# Nanobody variants against an MmcQ/YjbR family protein

The target is an MmcQ/YjbR family DNA-binding protein from Oxalobacteraceae.

Target sequence: MDLERAKAVCRGFPGATEDIKWSNVLAFSVGGRLFALCGAEAHSTRGMSFKVDAERFLELTDRPGFRPAPYLARAGWVLVARPDALDDAEMAALLHRSYRLIVARLTKKLQLTLENP

Starting nanobody, numbered sequentially along the chain: EVQLVESGGGLVQAGGSLRLFCAASGFSVKLYLMAWLRQAPGKRREWVALIGLGGTEVYAKSVKDRFTISRDNAKNTVSLQMNSLKPEDTAIYFCAKDNDHSEKDIYSWGQGTQVTVSS

Co-folded model of the target and the binder:
């Protein structure tokens, strides 16, 4: 999945917001909590970082093209350096899972609001 | 139990249209990433279209502007409108739901529906 399509997936999640952080990082959040990070530039080579299940962290970081995310590895975040090398369906599912992991940490009231906008 | 039942496949002439339907049970389609995949004879299963939780639609380059994915939350269905069909679109089409917690499979999918486009 190319980076612009990956950004479009993130923008489409209920209650998703985006902001530029650290002058050059596009950050996607829900309920004030980060679920995905990438380079802010249209043709950035920075890749995409997102949260994964704790049970999958070691398995995923052993795969070619996956690394522990800089500064966020202890929080269970991975970096995919080249999202375009991943199947679109797999990349979309990983981003969706990151979003759901973060939503699960929000209040029940907010979770219900996101399900029924 | 999660079930996905595809329908609406058939034989159509090139340039024609078909609409596929996916009836979902055991979960709410509004809560998951939903997709259509296809498998042509002798080829790998390939992604066709997806619809995100907020209704964002993403298409494979080969079908963009010809196919439209949609979701009916009240009927708990996902549809694929296929226009300007080509012989290259001949495949079994699968409706898919993303798996929240599965370590084995990224998606659950149904049995598929055959689409055959004659020249």
């Amino acid at each position: 999945m190319d980076l612009e399509r990956a950004k479009a997936v993130c923008r489409g999640f209920p209650g998703a917001t985006e902001d530029i952080k650290w002058s050059n990082v596009l950050a996607f959040s829900v309920g004030g909590r980060l679920f995905a990070l990438c380079g802010a530039e249209a043709h950035s080579t920075r890749g995409m970082s997102f949260k994964v299940d704790a049970e999958r962290f070691l398995e995923l970081t052993d795969r070619p093209g996956f690394r522990p995310a800089p500064y966020l590895a202890r929080a269970g975040w991975v970096l995919v350096a080249r999202p375009d090398a991943l199947d679109d369906a797999e990349m979309a599912a990983l981003l969706h899972r990151s979003y759901r992991l973060i939503v699960a940490r929000l209040t029940k009231k907010l979770q219900l609001t996101l399900e029924n906008p | 139990e999660v079930q996905l039942v595809e329908s609406g496949g058939g034989l159509v002439q090139a340039g024609g249209s078909l609409r596929l339907f996916c009836a979902a049970s055991g979960f709410s389609v509004k809560l998951y990433l939903m997709a259509w995949l296809r498998q042509a004879p002798g080829k790998r299963r390939e992604w066709v279209a997806l619809i995100g939780l907020g209704g964002t639609e993403v298409y494979a380059k080969s079908v963009k502007d010809r196919f439209t994915i949609s979701r009916d939350n009240a009927k708990n269905t996902v549809s694929l409108q296929m226009n300007s069909l080509k012989p290259e679109d001949t495949a079994i089409y699968f409706c898919a739901k993303d798996n929240d917690h599965s370590e084995k499979d990224i998606y659950s999918w149904g049995q598929g529906t055959q689409v055959t486009v004659s020249s």

All structures and binding effects described here are computed predictions, not measurements.

## 1. G54H

Binder G54, in CDR2, forms a backbone-to-backbone hydrogen bond with G12 in a target loop. What happens when it becomes histidine?

Prediction: The edit is predicted to be damaging, and the starting design remains the best so far. The variant has no reliable binding pose. A side chain here may keep the two backbones from approaching closely.

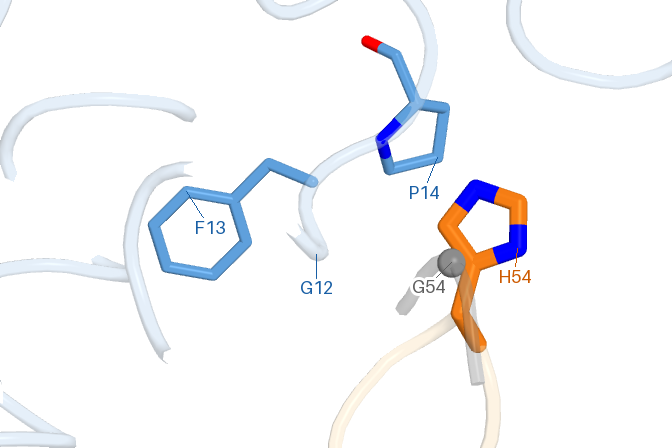
G54H beside target G12, F13 and P14, with the old residue in gray, the new one in orange and the target's residues in blue. Each close-up shows one of several predicted models, with close polar atoms joined by dashes; some don't hold up in repeat predictions, and the text doesn't count them.

## 2. Y107V

In CDR3, binder Y107 rests against target A89 and A93 and hydrogen-bonds to the backbone of A89. How does valine compare?

Prediction: Valine is predicted to be damaging, so Y107 stays. The new contacts are uncertain. Although hydrophobic, valine has no hydroxyl to donate a hydrogen bond and is probably too short to cover these helical alanines.

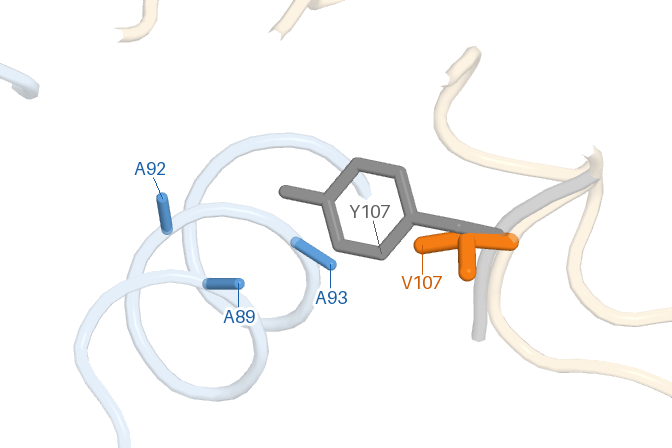
Y107V laid onto the earlier design's pose, near target A89, A92 and A93.

## 3. Y107A

Alanine leaves a single methyl group where binder Y107 meets target A89 and A93. What is the effect?

Prediction: This edit is also predicted to be damaging and is dropped. No dependable pose emerges. As with valine, losing the ring and its hydroxyl is the likely cause.

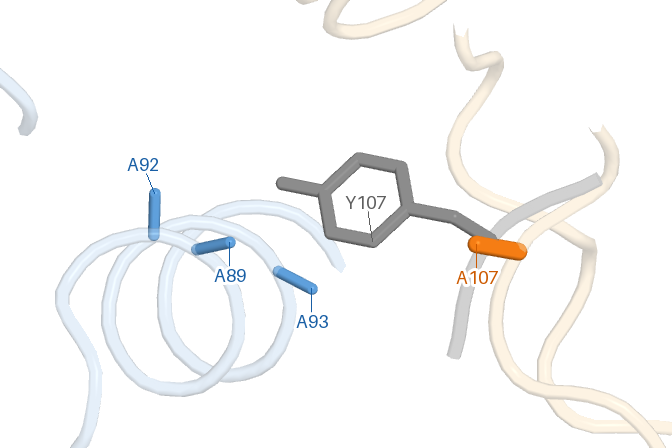
Y107A superimposed on the earlier design's pose, with target A89, A92 and A93.

## 4. Y107D

How does a negatively charged aspartate fare in place of binder Y107, which touches target A93 and bonds to the A89 backbone?

Prediction: Aspartate is predicted to be damaging, and tyrosine is retained. The variant cannot be placed with confidence. A carboxylate cannot donate a hydrogen bond to a backbone carbonyl, and all three replacements suggest that this pose relies on tyrosine's reach, ring or hydroxyl.

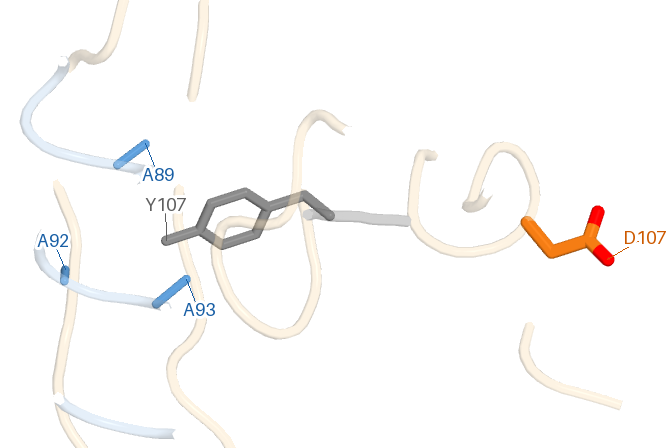
Y107D overlaid on the earlier design's pose, beside target A89, A92 and A93.

## 5. L31N

Binder L31, in CDR1, lies against target E115, while its backbone hydrogen-bonds to target R100. What follows from a polar asparagine of similar size?

Prediction: The change is predicted to be severely damaging, so L31 stays. The pose is too uncertain to assign contacts. Asparagine could in principle keep the backbone bond, which suggests that leucine's nonpolar surface is what matters.

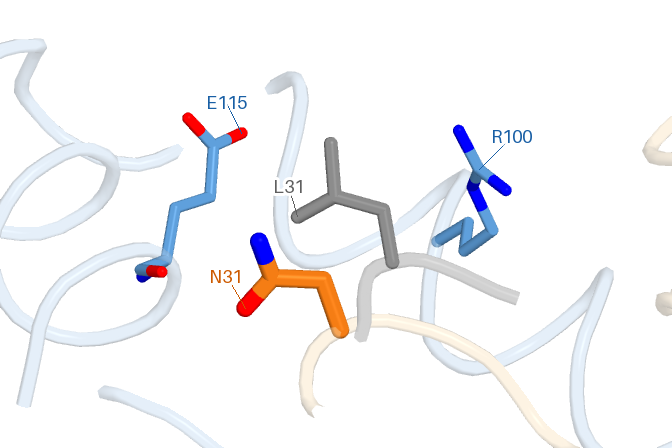
L31N with target R100 and E115.

## 6. G54D

Binder G54 pairs its backbone with that of target G12. What does aspartate do here?

Prediction: Like histidine, aspartate is predicted to be damaging and gives no trustworthy pose. G54 is kept. Since two quite different side chains both fare worse, the position probably needs glycine's small size or backbone flexibility.

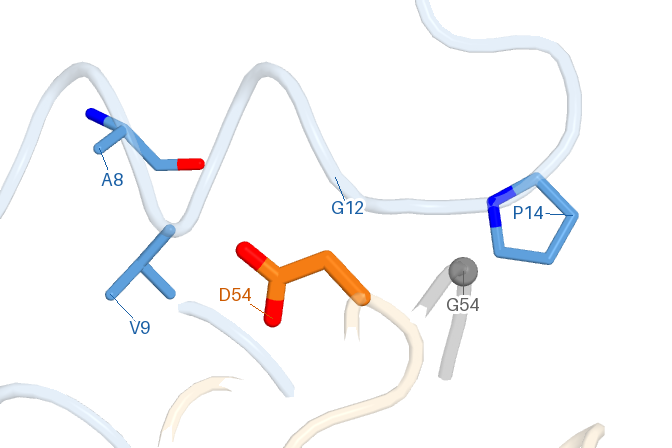
G54D near target A8, V9, G12 and P14.

## 7. K30R

In CDR1, binder K30 only grazes E115 and N116 at the target's C-terminal end. How does arginine, also positively charged, compare?

Prediction: Arginine is predicted to be strongly advantageous, and this variant becomes the best design so far. R30 hydrogen-bonds to target N116 and to the backbone of E115. With the charge unchanged, the gain probably comes from the broad guanidinium group, whose donors can reach both partners at once.

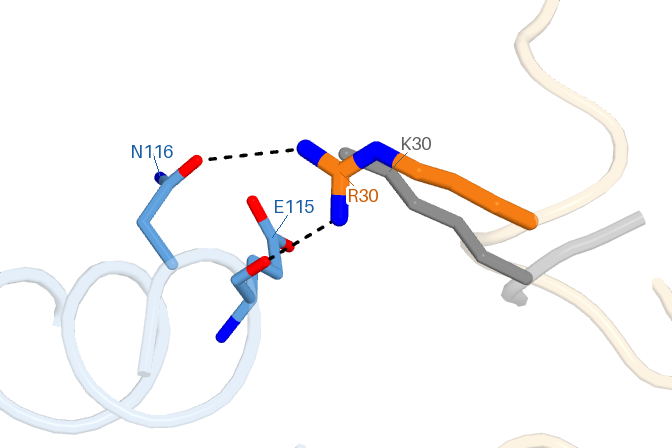
K30R beside target E115 and N116.

## 8. L31K

Binder L31 contacts the acidic target residue E115 and bonds through its backbone to target R100. What results from placing lysine there?

Prediction: Lysine is predicted to be highly damaging and is not carried forward. No reliable pose supports a salt bridge to E115. Taken with L31N, this suggests that hydrophobic packing counts for more here than polarity or complementary charge.

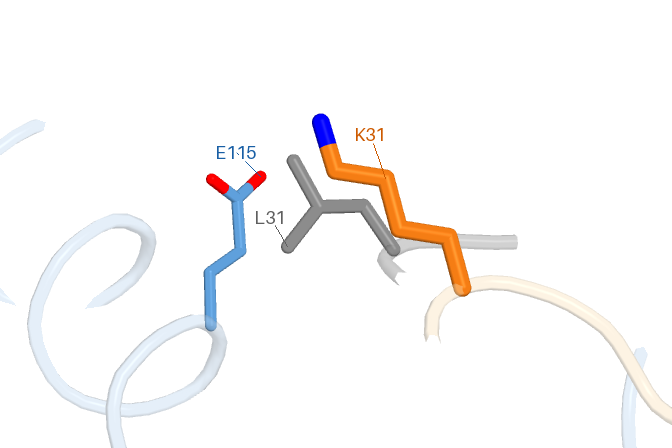
L31K next to target E115.

## 9. R30S

Binder R30 hydrogen-bonds to target N116 and the E115 backbone. What happens with serine, a small hydrogen-bond donor?

Prediction: This variant's edit is predicted to be very damaging, so R30 remains. S30 makes no persistent contact with the target. Lysine has length and serine has a donor, but arginine seems to combine the reach and bonding geometry this site needs.

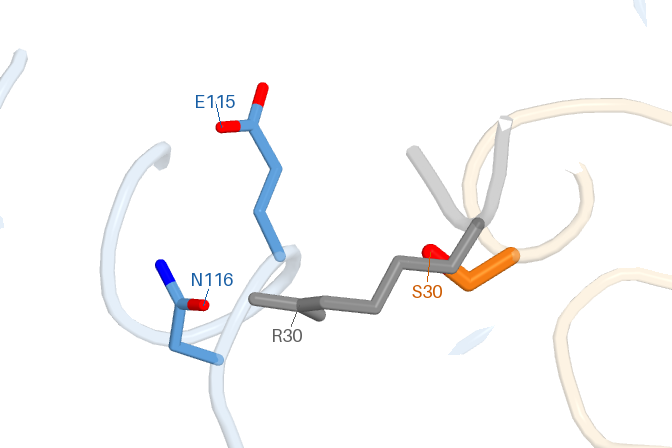
R30S with target E115 and N116.

## 10. L50A

In the best design so far, binder L50 in CDR2 covers target A89, A92 and A93. How does alanine fare?

Prediction: Shortening the side chain is predicted to be damaging, and L50 stays. A50 reaches only A89. Binder L33 picks up target A93, and binder V58 picks up target M1 and A89, but these contacts apparently do not make up for leucine's coverage of the nonpolar helix face.

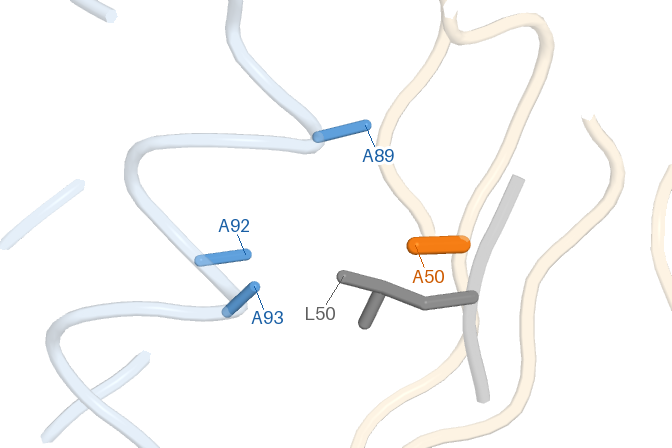
L50A facing target A89, A92 and A93.

## 11. N99Y

The backbone of binder N99, in CDR3, hydrogen-bonds to target R97. What is the effect of tyrosine at this position?

Prediction: Tyrosine is predicted to be advantageous and joins R30 in the best design so far. It only brushes target A89 and A93, but the pose shifts. Binder framework residue W47 gains packing and a hydrogen bond with target D87 while leaving E90 and A93. Binder L33 gains target A93, and binder L50 loses target A92. The tyrosine's own contacts do not explain the benefit, which may come from this repositioning.

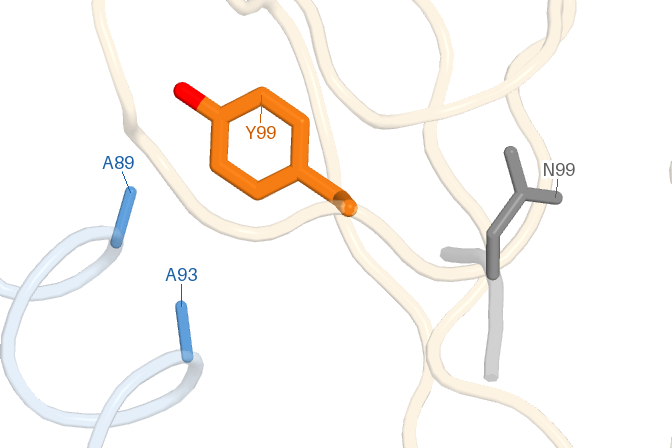
N99Y near target A89 and A93, with the old binder laid onto the new pose.

## 12. L33S

Binder L33, in CDR1, now sits against target A93 and H96. What does an exchange for serine do?

Prediction: The exchange is predicted to be severely damaging, so L33 is retained. The variant has no well-defined pose. A small polar side chain probably cannot fill the space against the alanine methyl group and histidine ring.

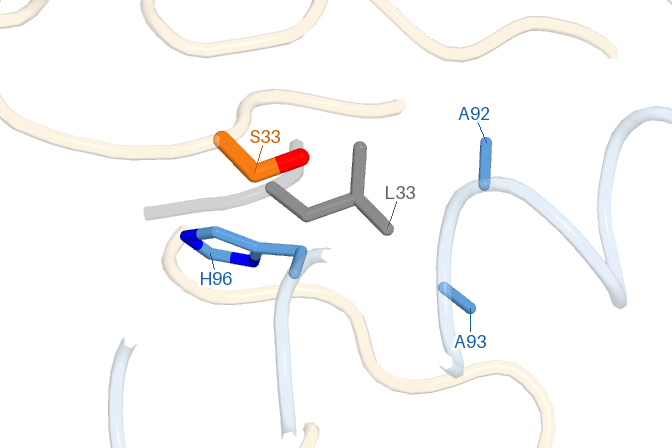
L33S beside target A92, A93 and H96.

## 13. G52L

In CDR2, binder G52 makes only glancing contact with target H96. What happens when it becomes leucine?

Prediction: The edit is predicted to be advantageous and is carried into the best design so far. L52 nestles against target F13, while binder L33 loses target A93 and binder L53 loses a backbone hydrogen bond to target H96. The new hydrophobic contact with the phenyl ring likely outweighs those losses.

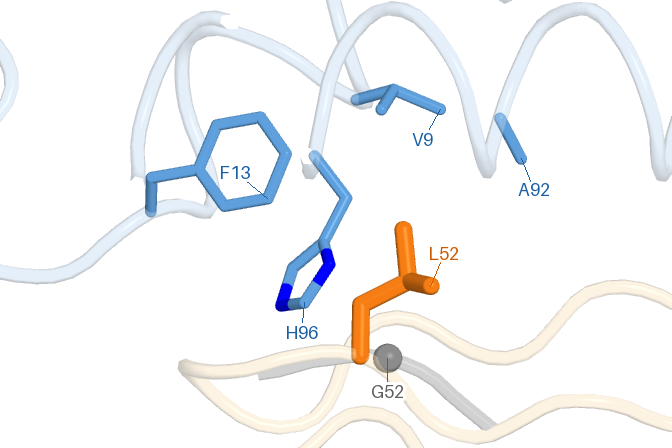
G52L among target V9, F13, A92 and H96.

## 14. L53H

Binder L53, in CDR2, spans P14 in a target loop and H96 and Y99 in a target helix. How does histidine compare?

Prediction: Histidine is predicted to be damaging, and L53 stays. H53 keeps only the P14 contact, although binder L33 regains target A93 and binder L52 adds target A92. The flat, more polar ring probably fits this ring-lined site less well than an aliphatic chain.

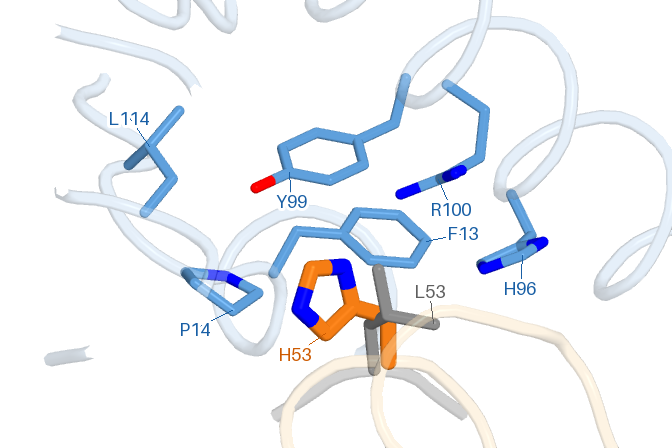
L53H with target P14, H96, Y99 and neighboring residues.

## 15. H101I

Binder H101, in CDR3, leans on target D87, A89 and E90. What follows from substituting isoleucine?

Prediction: The substitution is predicted to be damaging and is left out. I101 touches only E90. A polar ring plausibly suits this acidic patch better than a branched hydrocarbon does.

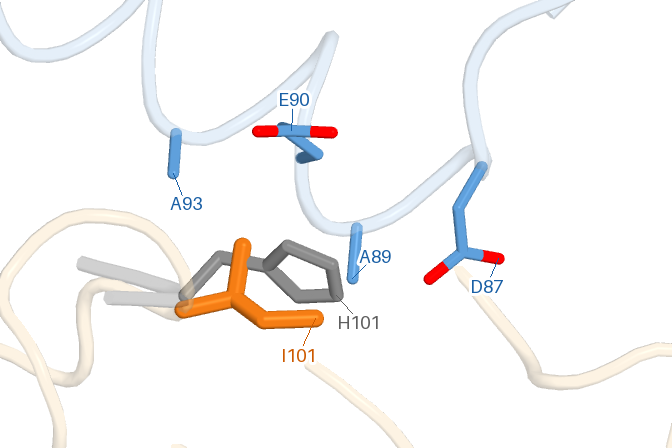
H101I near target D87, A89, E90 and A93.

## 16. L53I

Binder L53 contacts target P14, H96 and Y99. How does its isomer isoleucine fare?

Prediction: Isoleucine is predicted to be tolerated, with essentially no change, so the best design so far keeps L53. I53 holds target P14 and H96 and trades Y99 for R100, while binder L33 regains target A93. Alongside L53H, this suggests that aliphatic bulk matters more than exact branching.

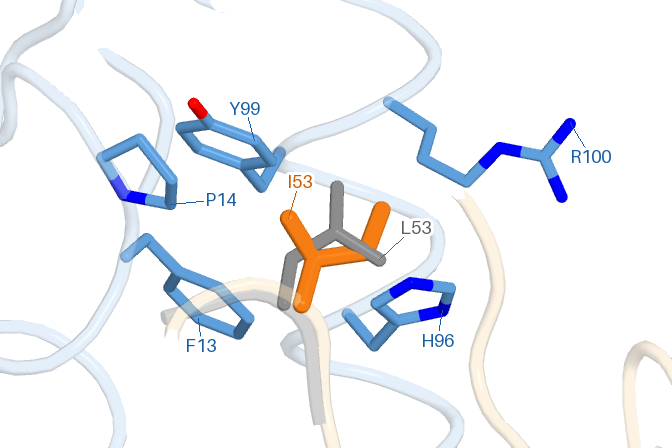
L53I among target F13, P14, H96, Y99 and R100.

## The resulting design

The best design overall carries K30R, G52L and N99Y, and its predicted binding is far better than that of the starting nanobody, with a confidently modelled interface.

Final sequence: EVQLVESGGGLVQAGGSLRLFCAASGFSVRLYLMAWLRQAPGKRREWVALILLGGTEVYAKSVKDRFTISRDNAKNTVSLQMNSLKPEDTAIYFCAKDYDHSEKDIYSWGQGTQVTVSS

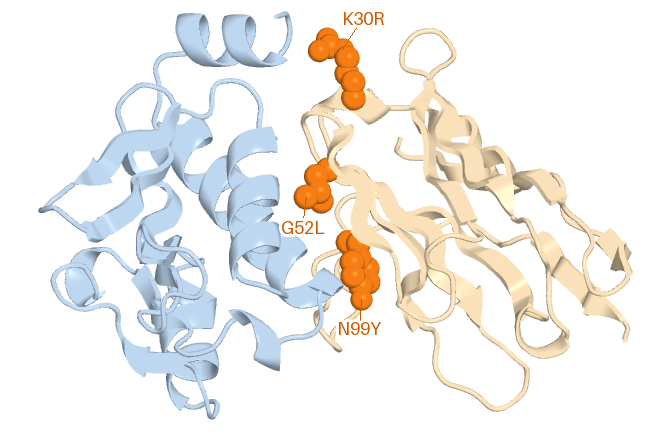
The whole final complex, with the target in pale blue, the binder in pale orange and side chains that differ from the start as orange spheres.

## What this target wants from a binder

The predictions favor a hydrophobic center: binder L33 on target H96, L50 on target A89, L52 on target F13, and leucine or isoleucine at binder position 53 between target P14 and H96.

At the target's C-terminal end, they favor binder R30 for hydrogen bonds to E115 and N116, with binder L31 packing alongside. At the acidic patch around target D87, they favor histidine over isoleucine at binder position 101; binder W47 also sits there, though no variant tests it. Tyrosine is preferred at binder position 99, possibly for its effect on the pose. Binder Y107 matters in the starting pose but is not among the final interface's main contacts.

The predictions argue against adding a side chain at binder position 54, shrinking positions 30, 50 or 107, and putting polar residues in place of the leucines at 31, 33 and 53.